The binder covers a surface of dynein light chain, from a flowering plant (Magnoliopsida), made up of exposed strand edges, the loops beside them and a flanking helix. It is a 69-residue minibinder that lays its own strands along those edges.

Target sequence: MEKQVIKYHSPPDHNSPPEHLKLAAIAVNLNIRLRSADMPFALQERALRLTRSFLDSSASRRPNLTLLARSIKKEFDRCYGLAWHCVAGKSFGSFVTHSPGGFVYFSVDSYSILLFKTEVQLISSDPLPACRR

Starting binder: GIRTTIRFADGTIVDVDIDDDGKVTVDSGDLVLVSSLSAIAGIDLRVAPDVVLRIRFRDGQVTVERLPV

All structures here are predicted, and the effect of each swap is judged by computation rather than by experiment.

The first design makes the swap Ala39Glu in a binder loop, where the alanine's backbone hydrogen-bonds to target Thr118. Predicted affinity rises, and this design becomes the incumbent, the best so far and the basis for further swaps. The glutamate forms a salt bridge with target Lys73 and rests against Ala83 and Val120, gains that probably outweigh its closeness to the target's negative Asp77.

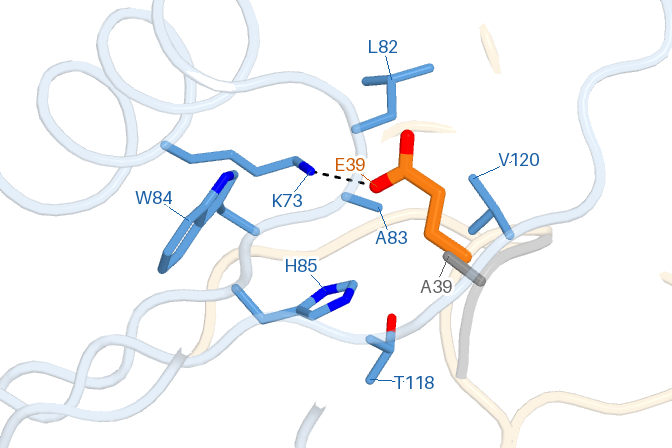
Ala39Glu, with the old side chain gray, the new one orange, and target residues including Lys73, Ala83 and Val120 blue. Each close-up shows one of several predicted models, with close polar atoms joined by dashes; the text goes by what most predictions agree on, which may be fewer bonds.

The next design combines Thr25Ile and Val32Ala. Thr25 hydrogen-bonds to target Arg70, while Val32 nestles against target Leu65, Thr66 and Ala88. The result is expected to be a much weaker binder. Ile25 touches Thr66 and Arg70 without the hydrogen bond, Ala32 keeps its backbone bond to Ala88 but no longer packs there, and binder Asp17 loses its salt bridge to Arg70. Either swap could be responsible.

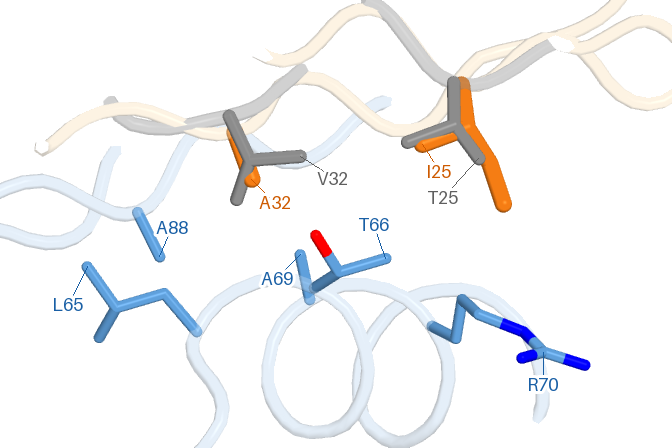
Val32Ala and Thr25Ile, with target Leu65, Thr66, Arg70 and Ala88.

Val34Trp alters a strand residue that pairs with the backbone of target Cys86 and lies against helix residues Ala69, Arg70 and Lys73. Predicted affinity falls sharply. The binder can no longer be placed reliably, perhaps because tryptophan is too large for the space beside the helix.

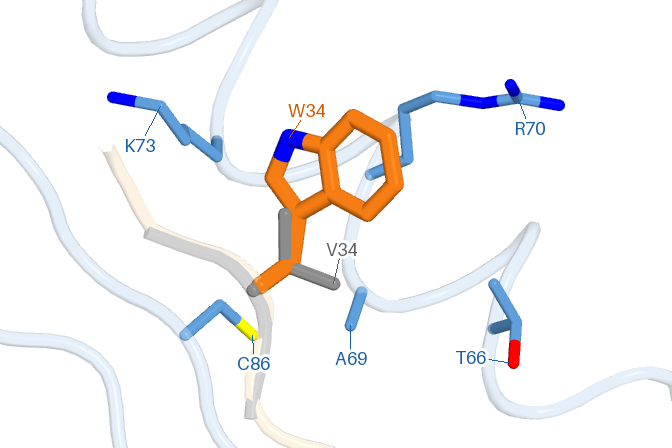
Val34Trp, with target Ala69, Arg70, Lys73 and Cys86.

On the binder's following strand, Ile43Phe replaces a side chain touching target Val96 and Phe116. This design ranks far lower. The ring meets target His85 and Phe116 but leaves Val96, and binder Asp44 loses its backbone bond to target Phe95. The added bulk may pry the strands apart.

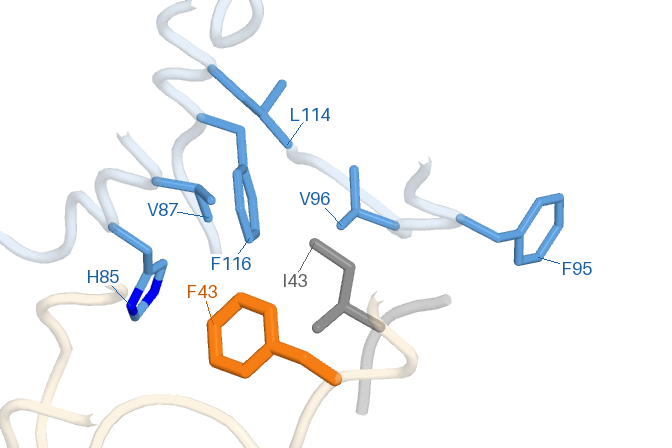
Ile43Phe, with target His85, Phe95, Val96 and Phe116.

Ile40His changes a loop residue that leans on target His85, Phe116 and Thr118. The swap is expected to reduce affinity. Histidine finds no lasting contact, and neighbouring Glu39 lets go of target Ala83 and Thr118, suggesting that a polar ring seats this loop less well than an aliphatic group.

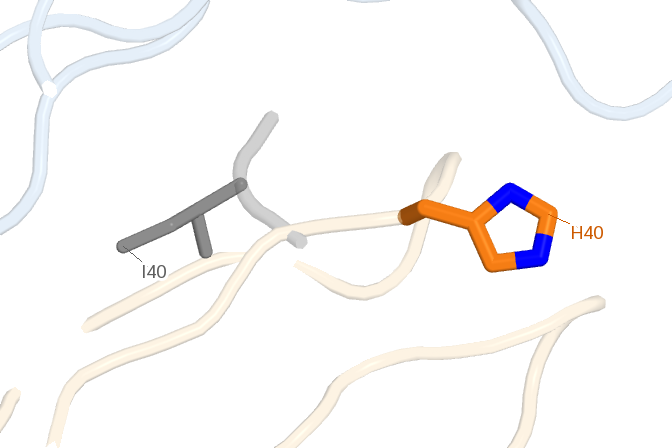
Ile40His, with the old binder superimposed on the new pose.

Asp30Leu and Val34Leu come together. In the incumbent, loop residue Asp30 makes a salt bridge with target Arg62 and a backbone bond with Lys90, while Val34 faces the target helix. The pair comes out far behind in the prediction, with no dependable binding arrangement. Crowding at position 34 would agree with the tryptophan result, but the lost charge may also matter.

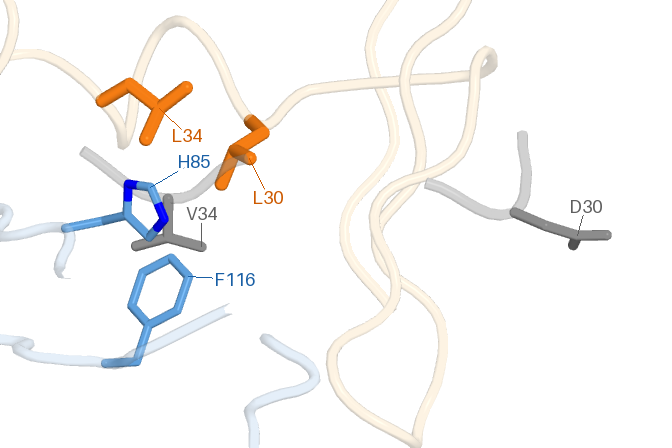
Val34Leu and Asp30Leu, with target His85 and Phe116 and the old binder overlaid on the new pose.

Val32Met lengthens the side chain that meets target Leu65, Thr66 and Ala88. A much weaker binder is expected, and its position on the target is uncertain. Methionine is also hydrophobic, so the site seems to select for valine's compact, branched shape.

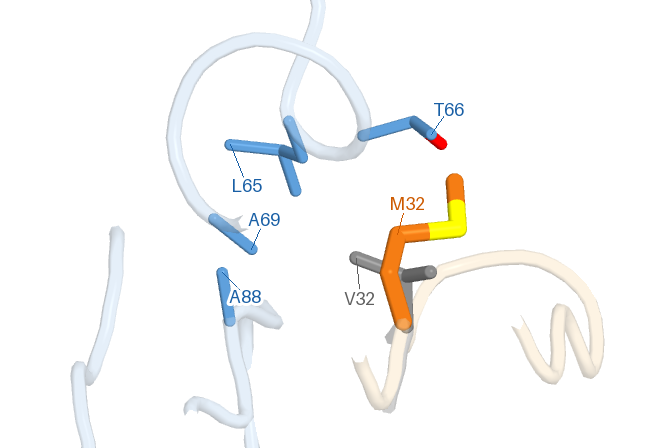
Val32Met, with target Leu65, Thr66, Ala69 and Ala88.

Leu33Asp replaces the adjacent strand residue, which rests on target Val87. Predicted affinity drops steeply, and no trustworthy complex emerges. A likely cause is the cost of burying a charge against a nonpolar side chain.

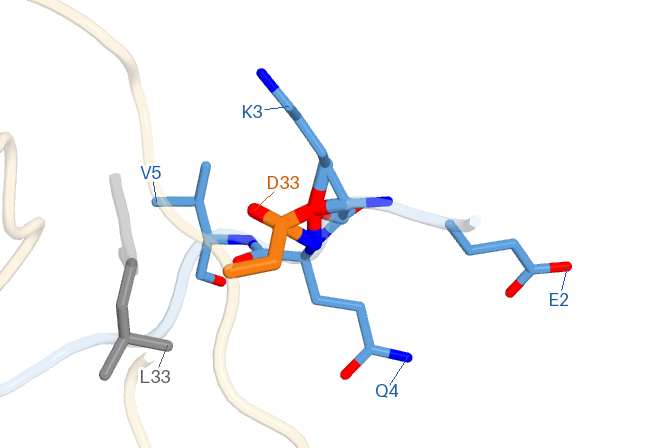
Leu33Asp, with target Glu2, Lys3, Gln4 and Val5 and the old binder overlaid on the new pose.

Val32Pro returns to the valine whose backbone pairs with target Ala88. The design ranks far below the incumbent and has no well-defined placement. Proline lacks an amide hydrogen and fits poorly within strands, so it probably disrupts that pairing.

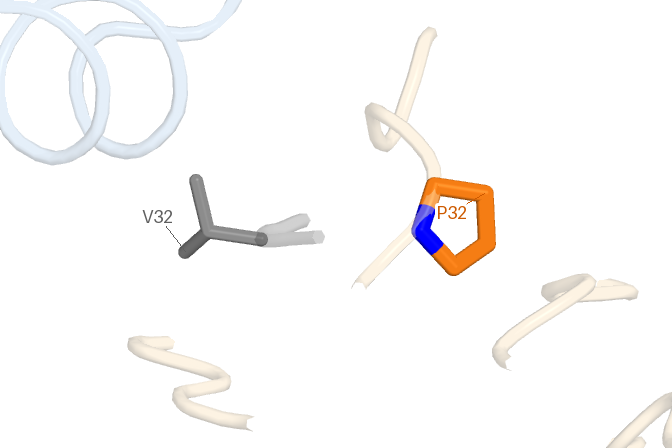
Val32Pro, with the old binder superimposed on the new pose.

Gly42Thr adds a side chain at a strand position with no consistent target contact. Predicted affinity rises greatly, making this the incumbent. The threonine only grazes target Phe95, Val96 and Thr97, so its own contacts do not explain the gain. It may stiffen the strand and reposition the preceding loop: binder Glu39 and Ala41 now touch target His85 in place of Ile40, which takes over the backbone bond to target Thr118.

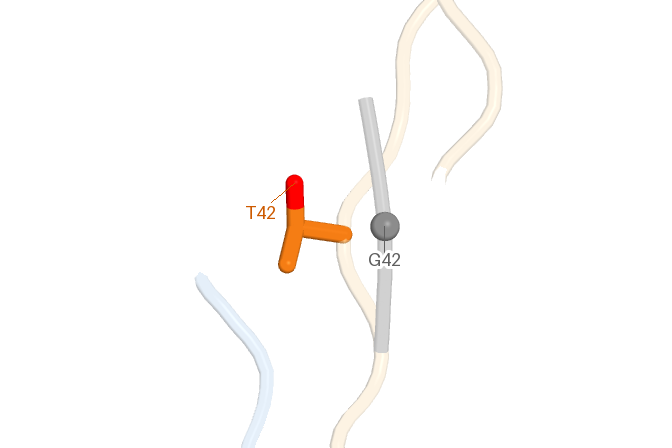
The binder's Gly42Thr swap in close-up.

Ala41Gly removes the methyl group now lying against target His85. This is expected to reduce affinity substantially. Glycine holds no stable contact, and binder Ile40 loses its bond to target Thr118. Lost packing and a looser backbone could both contribute.

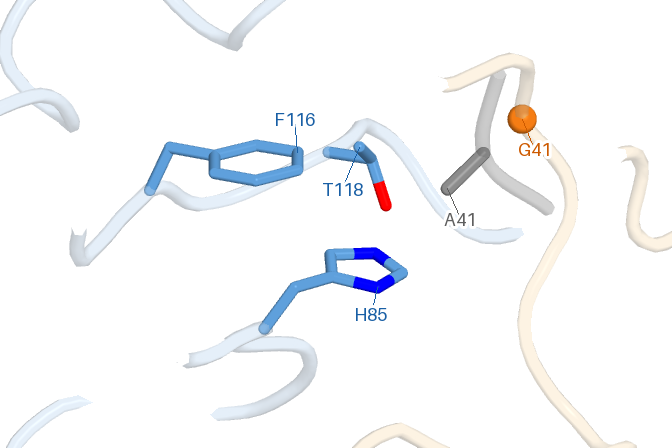
Ala41Gly, with target His85, Phe116 and Thr118.

Leu31Val is paired with Glu39Ala, which restores the starting alanine. Loop residue Leu31 touches target Phe92, and Glu39 bridges to target Lys73 near Asp77 while contacting Ala83 and His85. The design comes out ahead in the prediction, and both swaps pass into the incumbent. Val31 still meets Phe92, Ala39 only skims the target, and binder Ser36 now hydrogen-bonds to Lys73. Relief of repulsion from Asp77 might help in the shifted loop, but neither swap can be credited alone.

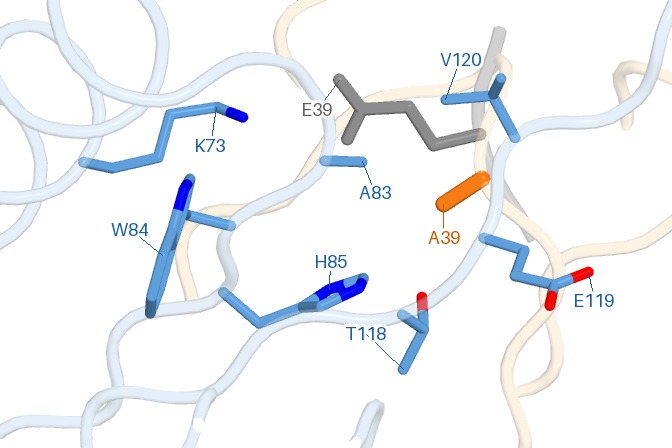
Glu39Ala, with target Lys73, Ala83, His85 and Thr118.

The following design carries Lys23Ile and Ile43Val. Strand residue Lys23 lies against the similarly charged target Arg70, and Ile43 contacts target His85, Val96 and Phe116. Predicted affinity is essentially unchanged, so the incumbent stays. Ile23 packs along target Arg70, Lys73 and Lys74, and Val43 retains Val96 and Phe116. Arg70 trades binder Asp17 for Asp19 and loses its bond to Thr25, so small gains and losses may cancel.

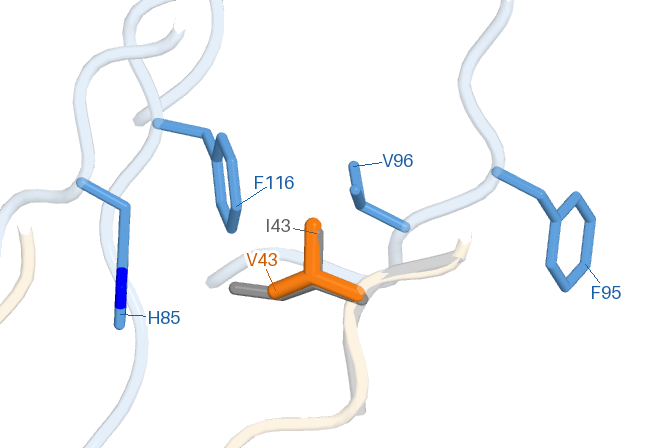
Ile43Val, with target His85, Phe95, Val96 and Phe116.

Ala39Gly trims a residue that lightly brushes target Ala83, His85 and Thr118 through Gln121. It ranks level with the incumbent and is not kept. Glycine brushes the same residues, and although binder Ile43 slips off His85, the methyl group appears to add little.

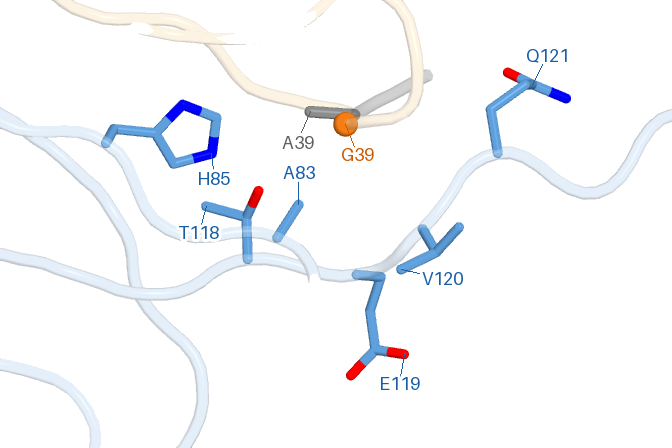
Ala39Gly, with target Ala83, His85 and Thr118 through Gln121.

Asp17Val and Asp30Tyr replace two acidic residues. Asp17, on a strand, forms a salt bridge with target Arg70, while Asp30 now makes only glancing contact with target Ala88, Gly89 and Lys90. The prediction hardly moves, and the incumbent stands. Val17 sits clear of the target, Tyr30 remains peripheral, and binder Thr25 loses its bond to Arg70. These polar links to Arg70 seem dispensable, perhaps because water competes for them.

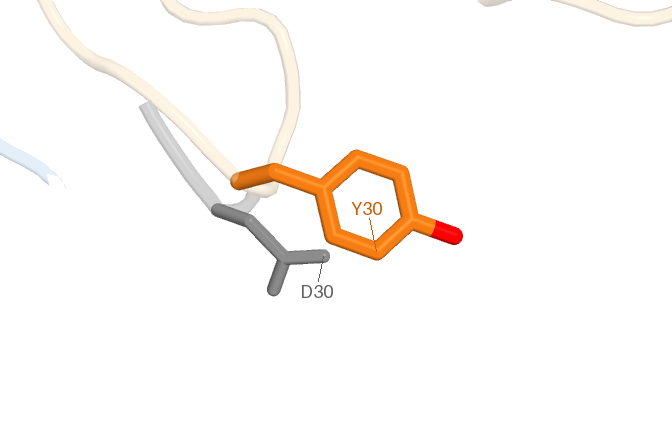
The binder's Asp30Tyr swap in close-up.

Ile40Val is combined with Asp44Pro. Ile40 now bonds through its backbone to target Thr118 and Glu119 and touches Val120 and Gln121, while Asp44 pairs with target Phe95. Expected affinity stays about the same, and neither swap is adopted. Val40 preserves both backbone bonds and the Gln121 contact. Pro44 gives up the Phe95 pairing but bonds to target Ser94, which may compensate.

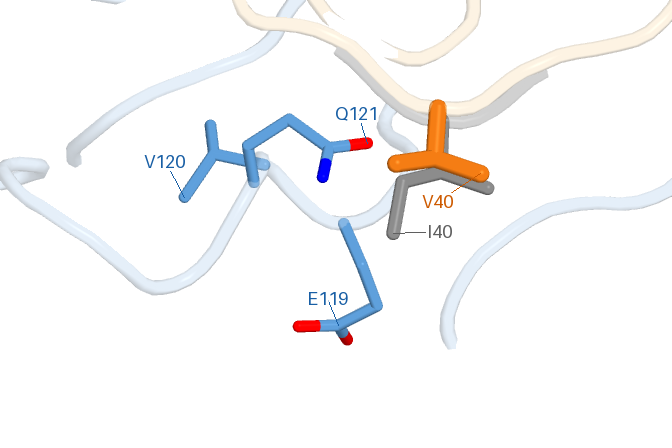
Ile40Val, with target Glu119, Val120 and Gln121.

The best design overall is therefore the incumbent produced by Leu31Val and Glu39Ala. It differs from the start only by Leu31Val and Gly42Thr, has a confidently modelled interface, and is expected to be a much stronger binder.

Final binder: GIRTTIRFADGTIVDVDIDDDGKVTVDSGDVVLVSSLSAIATIDLRVAPDVVLRIRFRDGQVTVERLPV

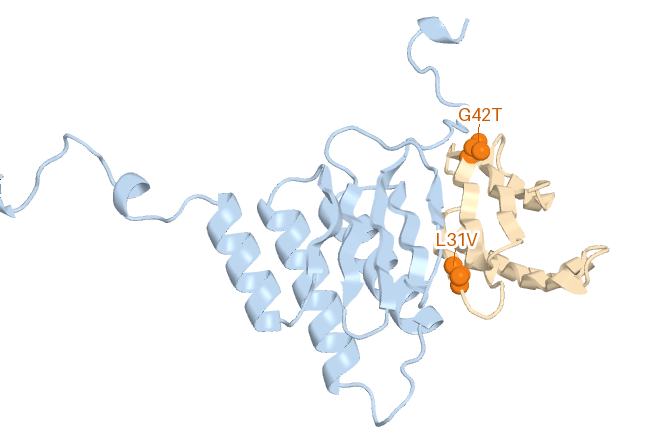
The final complex, with the target pale blue, the binder pale orange and side chains that differ from the start as orange spheres.

For this target, the predictions favor a binder that pairs its backbone with two strand edges and supplies closely fitting nonpolar side chains. Binder positions 32 and 34 pair with target Ala88 and Cys86 and do best as valines facing the helix, with leucine at 33 covering target Val87. At the other edge, binder positions 44 and 46 pair with target Phe95 and Gly93, and isoleucine or valine at 43 suits target Val96 and Phe116. Leading into that strand, the preferred residues are a branched aliphatic one at 40, alanine at 41 and threonine at 42.

The predictions disfavor glycine at 41 or 42, histidine at 40, a large ring at 34 or 43, a negative charge at 33, and methionine or proline at 32. There appears to be more freedom among the binder residues that make polar contacts with target Arg70, and at position 39, where the value of a salt bridge seems to depend on how the surrounding loop sits.